Substitutions in a minibinder against a DUF551 domain-containing protein

Target, a bacterial DUF551 domain-containing protein: MTGERDTTMQTEWQPISTAPKDGTEFNAYRPDQGVFTCRHAHAEEFVAKDMNGDPVEEYPDFECWWHDRWGWLEGDETPTHWTPLPPAPEREGAG

Starting minibinder, 88 residues: GYPGDELEVKIKPEETKKGKKQYFVKIRYRSPRLPEDEYGVFIYLPDGPDSLSPFNLKRERAEEYLRERFPPEVADEVLRRIDEAVAQ

Predicted complex (target, then binder):
Amino acid sequence: MTGERDTTMQTEWQPISTAPKDGTEFNAYRPDQGVFTCRHAHAEEFVAKDMNGDPVEEYPDFECWWHDRWGWLEGDETPTHWTPLPPAPEREGAG
Amino acid sequence: GYPGDELEVKIKPEETKKGKKQYFVKIRYRSPRLPEDEYGVFIYLPDGPDSLSPFNLKRERAEEYLRERFPPEVADEVLRRIDEAVAQ
């Protein structure tokens, strides 16, 4: 195993249209952004919550891809491809 | 900012069925002096209740969030754009 390993663990990039919409995180790709962690998100995850953690109002009904650092993606920000995240390393000593 | 800096701020107002407004805010700051882009994202709630969510920020917390992640002049510009969006 090399330390510069191309993480190719059955990682064929697939069109974003086949990406999971169950909230599972994955690697997403867009040429102008590179690779980033992404998931499907529902609007209710991002509306105001009271001190009990309950939503304070009813939500708009929308869904989006969510860049883990940049937030919602729309229009020309939409990823073009995805692939599953690699599995976690087995041990911290493996490096 | 410095020459070559690029600041992208997108602010998306969202209304609930009861007419309450919140503002999805996302920021990308790019500079030739930085090894990679810097990002921020939160929901701005100027008049909402206190919230347990780390993404649901009233003014004071939004200022703190921005100043922790961006240069002062960038944080100030983002806040100016947020104020413009809220005033609309």

The site combines aromatic side chains (target F46, F62, W66, W70 and W72) with acidic ones (target E57, E58, E74 and E77). The binder meets it with three strands and nearby loops, laying F24, Y39, V41 and I43 against the rings and pairing lysines with glutamates. All structures and outcomes here are computed, with a model judging predicted interfaces in place of any experiment.

Every substitution is in the binder, and target residues are labelled as such. Each candidate is built on and compared with the current lead, initially the starting design.

1. T16S/I43R performs about level with the starting design in silico, so neither is kept. S16 loses the hydrogen bond that threonine makes to target E57. R43 rests on target A48 instead of F46, and binder F24 also loses contact with that ring. These contacts appear dispensable at this stage, unless the two substitutions offset each other.

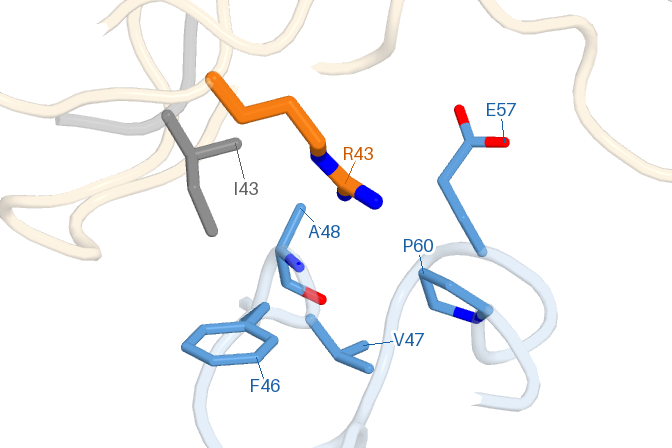
I43R near target F46 and A48, with the old side chain gray, the new one orange and target residues blue. These views use one predicted model apiece and draw its polar contacts as dashes; a bond that most other predictions lack is treated as absent in the text.

2. E15N/T16V/Q22D underperforms by a wide margin in silico. No reliable complex is predicted, so the new contacts are unknown. Valine lacks the hydroxyl that T16 offers target E57, and D22 brings negative charge toward an acidic loop. Since the previous candidate loses that hydrogen bond harmlessly, repulsion is a plausible cause, though untested alone.

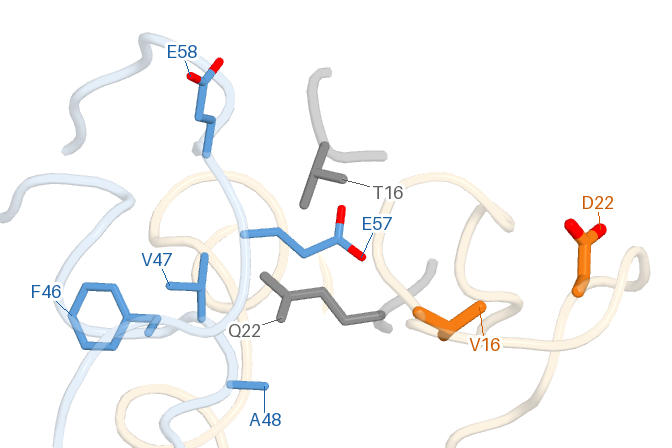
T16V and Q22D overlaid on the earlier pose, near target A48, E57 and E58.

3. With E14L/F24E/K26Y, the design falls far behind in silico and has no convincing docked arrangement. In the lead, F24 sits against target F46, F62 and W72, an awkward place for a carboxylate. K26 lies along target W70 and W72, hydrogen-bonds to the W72 backbone and forms a salt bridge with target E77. Tyrosine cannot supply that charge. Either loss could be responsible.

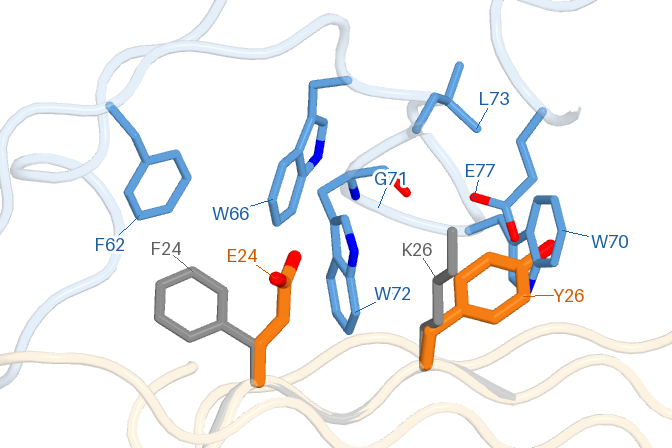
K26Y and F24E overlaid on the earlier pose, near target F62, W70, W72 and E77.

4. F24I/K26H also underperforms badly in silico, again without a trustworthy pose. Isoleucine keeps position 24 hydrophobic but gives up the flat ring, while histidine is shorter than lysine and mostly uncharged. Even this milder pair is poorly tolerated, which suggests that at least one position has strict requirements for shape or charge.

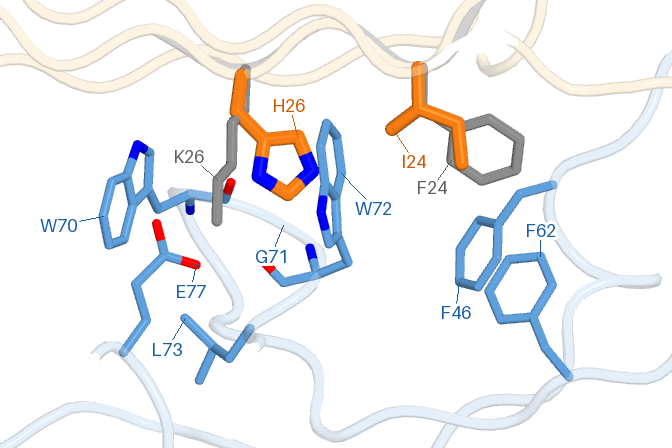
K26H and F24I overlaid on the earlier pose, near target F46, W70, W72 and E77.

5. E14L/R28K/L52V outperforms the starting design in silico and becomes the current lead. L14 makes no lasting target contact, K28 stays on target W70 without arginine's hydrogen bond to target Q33, and V52 touches target M51 as leucine does. Elsewhere, binder K12 gains packing on target F62 and binder K20 pairs with target E57, while V41 loses target W70. The local contacts do not explain the gain. Removing an acid near an acidic surface may help, but no single substitution can be credited.

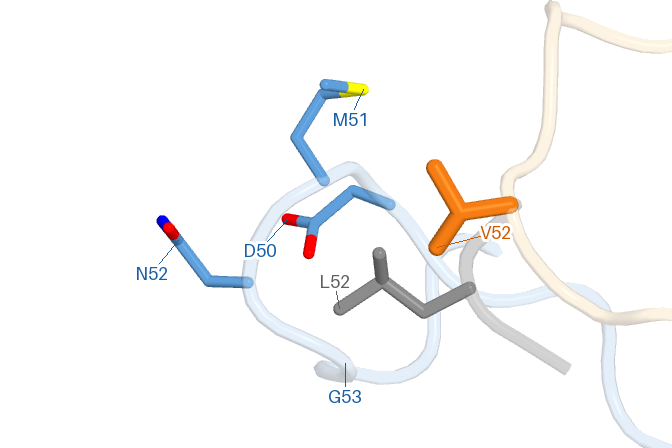
L52V beside target D50 and M51.

6. E8D/E15G/Y39D ranks far below the current lead in silico, and the model cannot place it with confidence. Y39 normally covers target R69 and W70, a broad surface that a small aspartate is unlikely to match. D8 shortens a side chain that lies on target W70 while keeping its negative charge, and glycine at 15 may loosen the first strand.

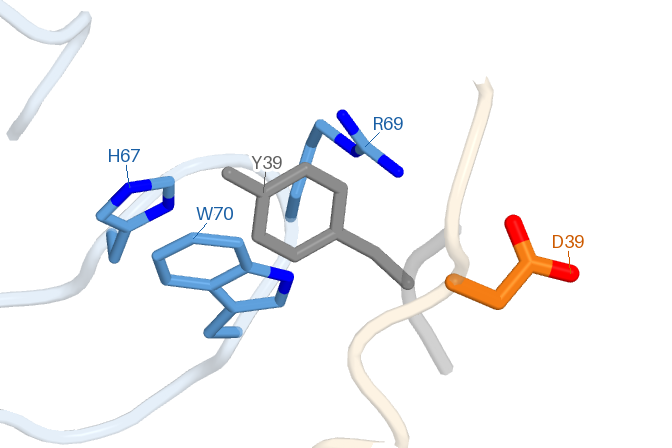
Y39D near target H67, R69 and W70.

7. I27L/Y39G/V41E underperforms heavily in silico. G39 only grazes target R69 and W70, and L27 has no persistent contact. E41 still touches target W66 and adds a hydrogen bond to the target G71 backbone, while the salt bridge from binder K20 disappears. One new hydrogen bond probably cannot pay for removing a ring and putting a charge among tryptophans.

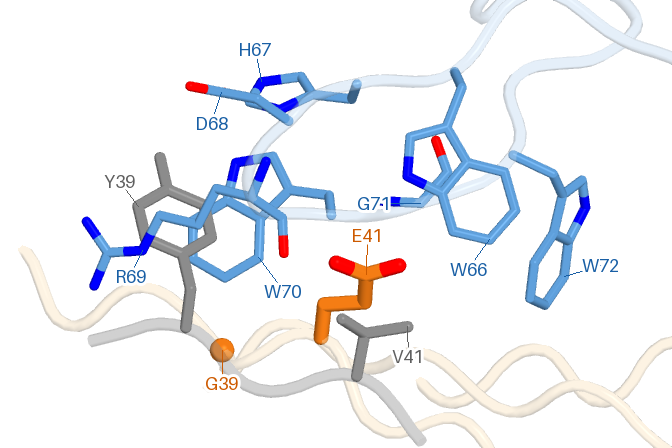
V41E and Y39G near target W66, R69, W70 and G71.

8. For K10H/K28E, the in silico result is a steep drop, with no dependable pose. The lead's K10 forms a salt bridge with target E77, and its K28 lies on target W70. Together the substitutions remove both positive charges and add a negative one, which likely suits this acidic target poorly.

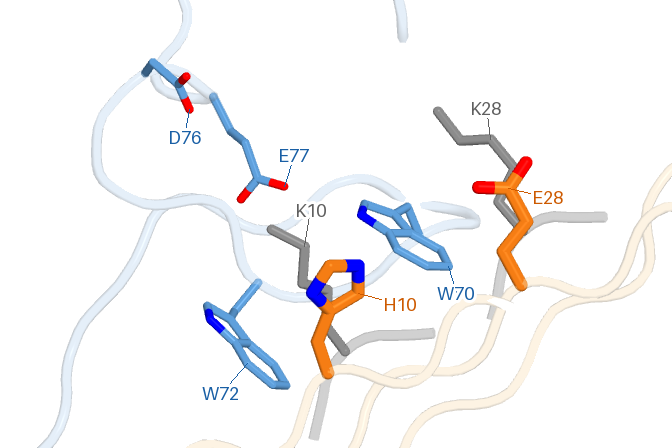
K10H and K28E near target W70, D76 and E77.

9. Q22R outperforms the current lead in silico and is carried forward. Glutamine only brushes target E57 and Y59, whereas arginine forms a salt bridge with the first and packs against the second, replacing binder K20 as the partner of E57. Binder L14 and K17 also settle onto target Y59, and K17 gains a backbone hydrogen bond with target E58. This substitution stands alone, so the credit is its own. A long, positive side chain seems well matched to an acid beside an aromatic ring.

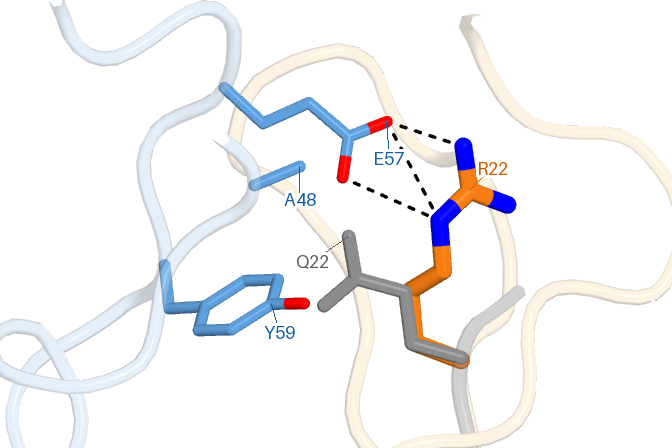
Q22R near target A48, E57 and Y59.

10. L45Q/F55M takes over as the current lead, outperforming its parent in silico. Position 45 remains peripheral, shifting from a light touch on target Y59 to light touches on target A48 and E57. M55 packs on target F46 and W66, just as phenylalanine does. Binder F24 trades target F62 for Y59, V52 gains packing on target K49, and N56 loses a hydrogen bond to the target V47 backbone. Flexible methionine may fit the rings better, but the contacts do not settle which substitution helps.

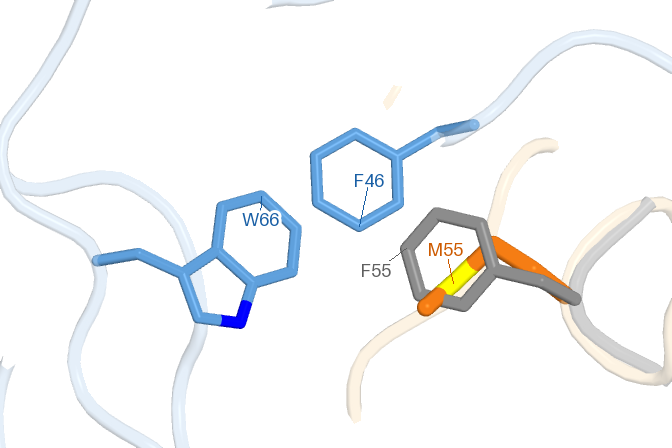
F55M against target F46 and W66.

11. L14E/K28R, which restores two starting residues, underperforms sharply in silico. R28 makes the same contacts that K28 has in this lead, with target Q33 and W70. E14, however, leaves target Y59, as does binder T16. Binder K17 loses its backbone bond to target E58, and K12 loses target F62. New contacts from K20 and R22 do not make up for this. The pattern points to leucine supporting the packing around target Y59, although position 14 is not tested alone.

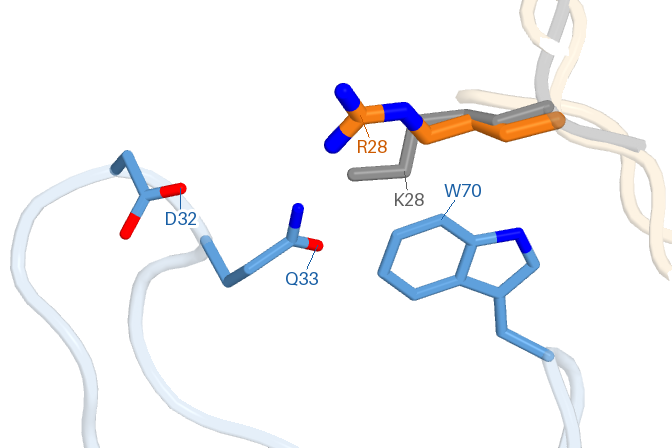
K28R near target Q33 and W70.

12. K12T alone leaves the design far short of the current lead in silico. Lysine runs along target F62 and W72 and ends in a salt bridge with target E74. Threonine still hydrogen-bonds to E74 but provides neither the charge nor the ring packing. Farther away, binder K28 and Y39 lose their bonds to target Q33, and V41 loses target W70. Position 12 appears to need reach and positive charge, beyond simple polarity.

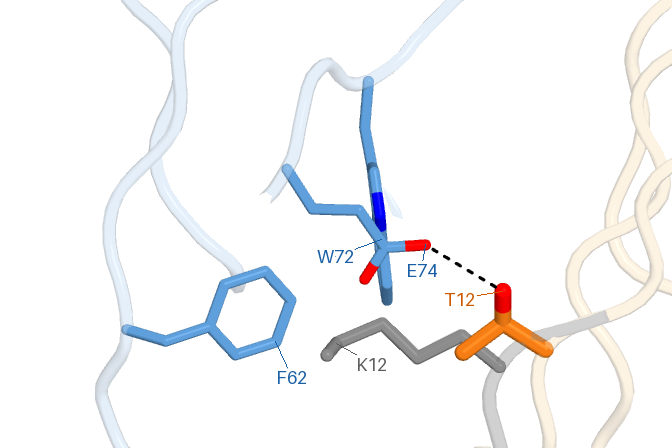
K12T near target F62, W72 and E74.

13. K17E/F24Y/K26H underperforms severely in silico and yields no credible complex. K17 pairs with target E58 and packs along target Y59 and P60, so reversing its charge likely creates repulsion. Y24 adds a hydroxyl to a ring surrounded by aromatics, and H26 again removes a lysine partner of target E77. Their separate costs are unknown.

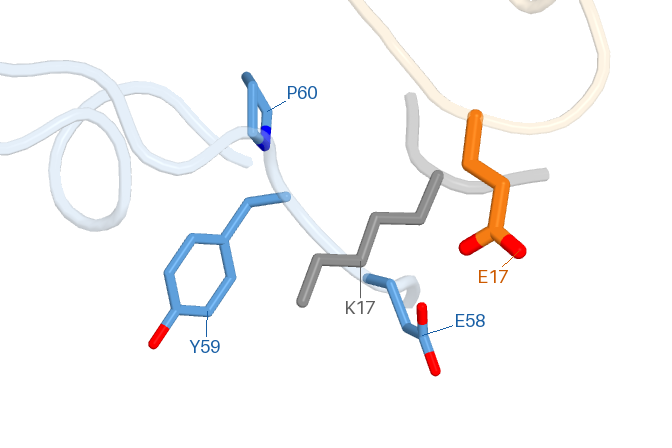
K17E near target E58, Y59 and P60.

14. In silico, E8R/L14Y/K26D trails the current lead by a long way, with its placement uncertain. R8 might be expected to help, because E8 sits near the like charge of target E77. But D26 puts an acid where lysine pairs with that same glutamate, and Y14 adds bulk beside target Y59. Any benefit from arginine is hidden.

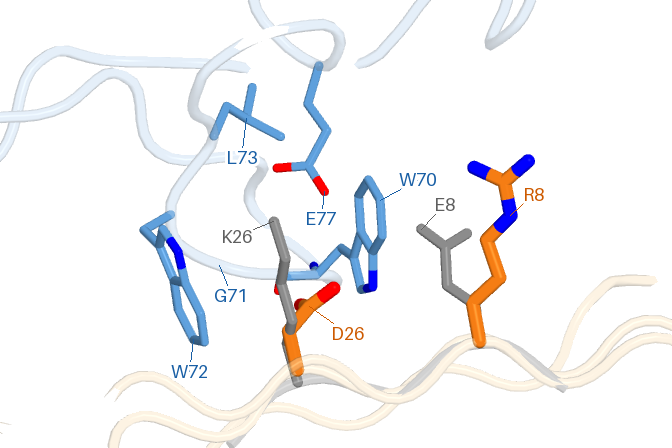
K26D and E8R overlaid on the earlier pose, near target W70, W72 and E77.

15. R22G/P49S underperforms in silico. G22 gives up the salt bridge to target E57 and most contact with target Y59. S49 replaces proline's packing on target V56 and E57 with hydrogen bonds to E57. Binder K20 pairs with that glutamate again and Q45 bonds to target Y59, but F24 slips off that ring and S51 loses its bond to the target K49 backbone. The new polar contacts apparently fall short, consistent with arginine's value in candidate 9.

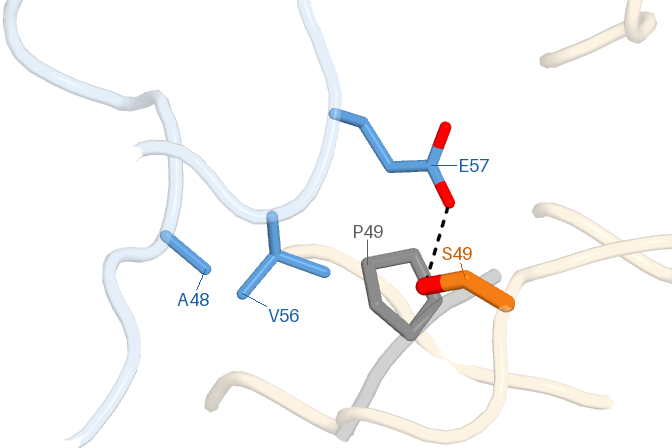
P49S near target V56 and E57.

16. K12R/V41I roughly ties with the current lead in silico and is not adopted. R12 preserves the packing on target F62 and W72 and the salt bridge to target E74, supporting the idea that length and charge matter there. I41 keeps valine's contacts with target W66, W70 and G71 and also reaches W72, with no evident payoff.

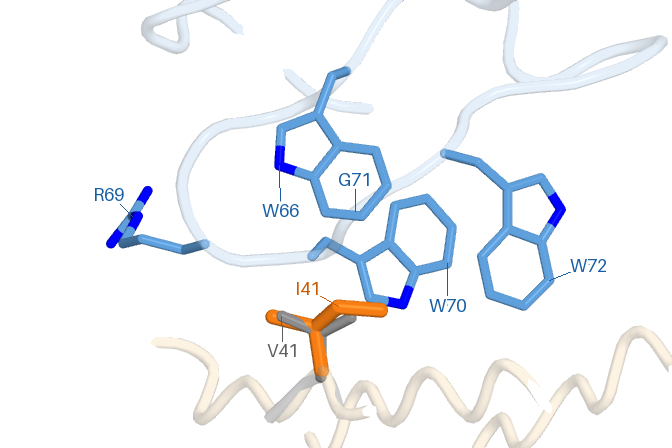
V41I among target W66, W70, G71 and W72.

17. E15L/I43L makes little difference in silico, and the current lead stands. Position 15 stays at the fringe near target P60. L43 retains target F46 and picks up target Y59, while binder F24 loses Y59, so the packing may simply be redistributed.

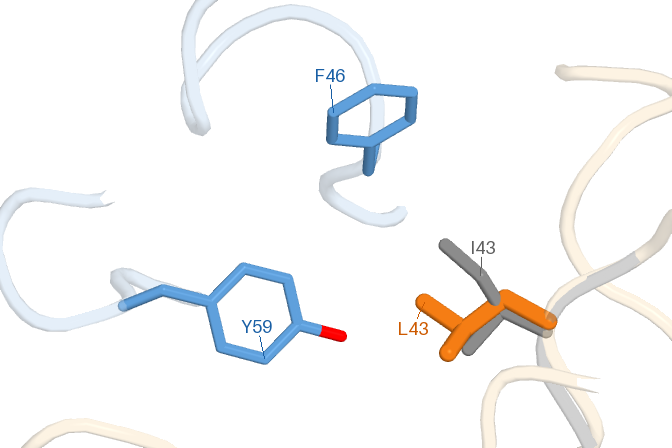
I43L beside target F46 and Y59.

18. K12N/F24H/V52Q greatly underperforms in silico, with no well-defined pose. Asparagine is short and neutral, like the threonine of candidate 12, and may be enough to explain the drop. In addition, H24 puts a more polar ring where phenylalanine meets target F46, Y59 and W72, and Q52 replaces a compact hydrophobic residue lying along target K49, D50 and M51.

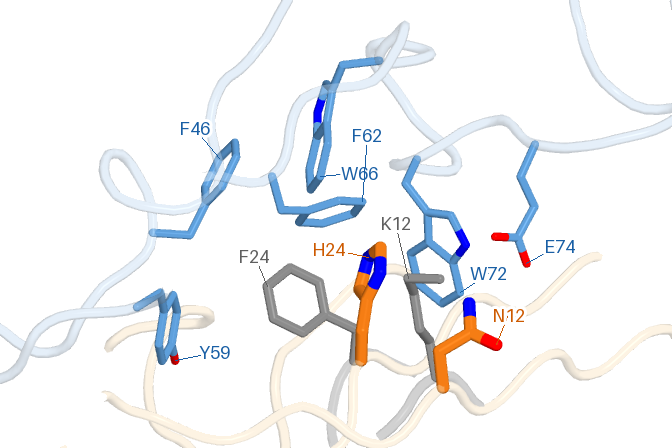
F24H and K12N overlaid on the earlier pose, near target F46, Y59, W72 and E74.

19. K28E/G40K finishes far behind in silico, and its binding mode is unresolved. K28 hydrogen-bonds to target Q33 and lies on target W70, where an acid likely fits poorly, as candidate 8 also suggests. K40 adds a long side chain where glycine only skims target R69 and W70, so crowding may contribute.

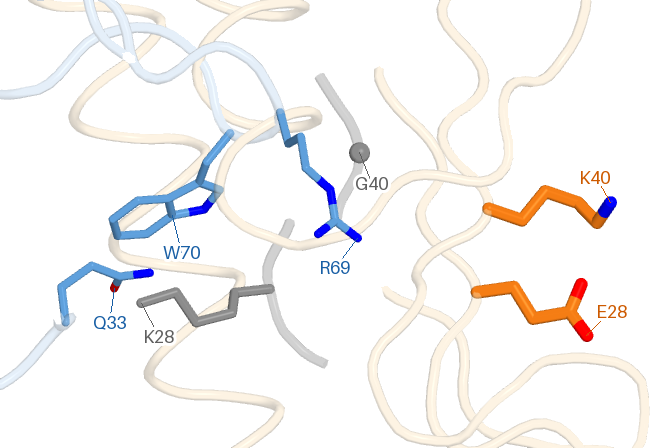
K28E and G40K overlaid on the earlier pose, near target Q33, R69 and W70.

The best design overall is candidate 10, carrying E14L/Q22R/R28K/L45Q/L52V/F55M. It far outperforms the starting design in silico, and its interface is predicted with confidence.

Final sequence: GYPGDELEVKIKPLETKKGKKRYFVKIKYRSPRLPEDEYGVFIYQPDGPDSVSPMNLKRERAEEYLRERFPPEVADEVLRRIDEAVAQ

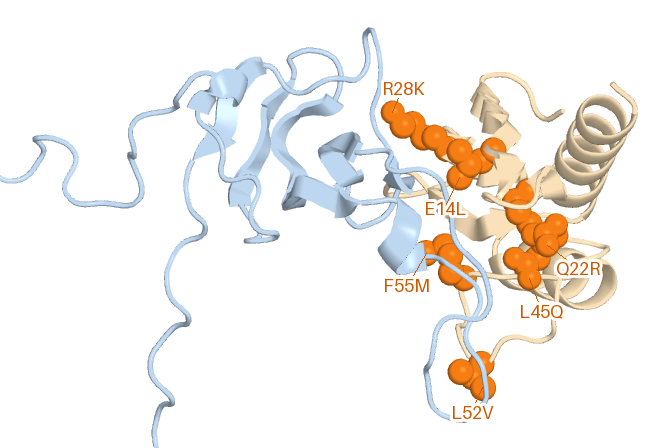
The final complex, with the target pale blue, the binder pale orange and side chains that differ from the start as orange spheres.

For this target, the predictions favor long, positive side chains that can lie against a ring and end at an acid. The clearest cases are binder position 12 (lysine or arginine, toward target E74) and R22 (toward target E57). K10, K17 and K26 also pair with glutamates, although the evidence for them comes only from combined substitutions.

They also favor hydrophobic cover for the target's rings: F24 on target F46, Y59 and W72, Y39 and K28 on target W70, valine or isoleucine at 41, and leucine at 14 beside target Y59. Q45, V52 and M55 belong to improved combinations, with their individual roles unresolved. Positions 15, 16 and 43 accept some variation.

What the predictions disfavor is a short, neutral residue at 12, added acids along the binding face, and trading broad packing for an isolated hydrogen bond. Every candidate that replaces F24, K26 or Y39 fares much worse, always alongside other changes, so those residues are best retained.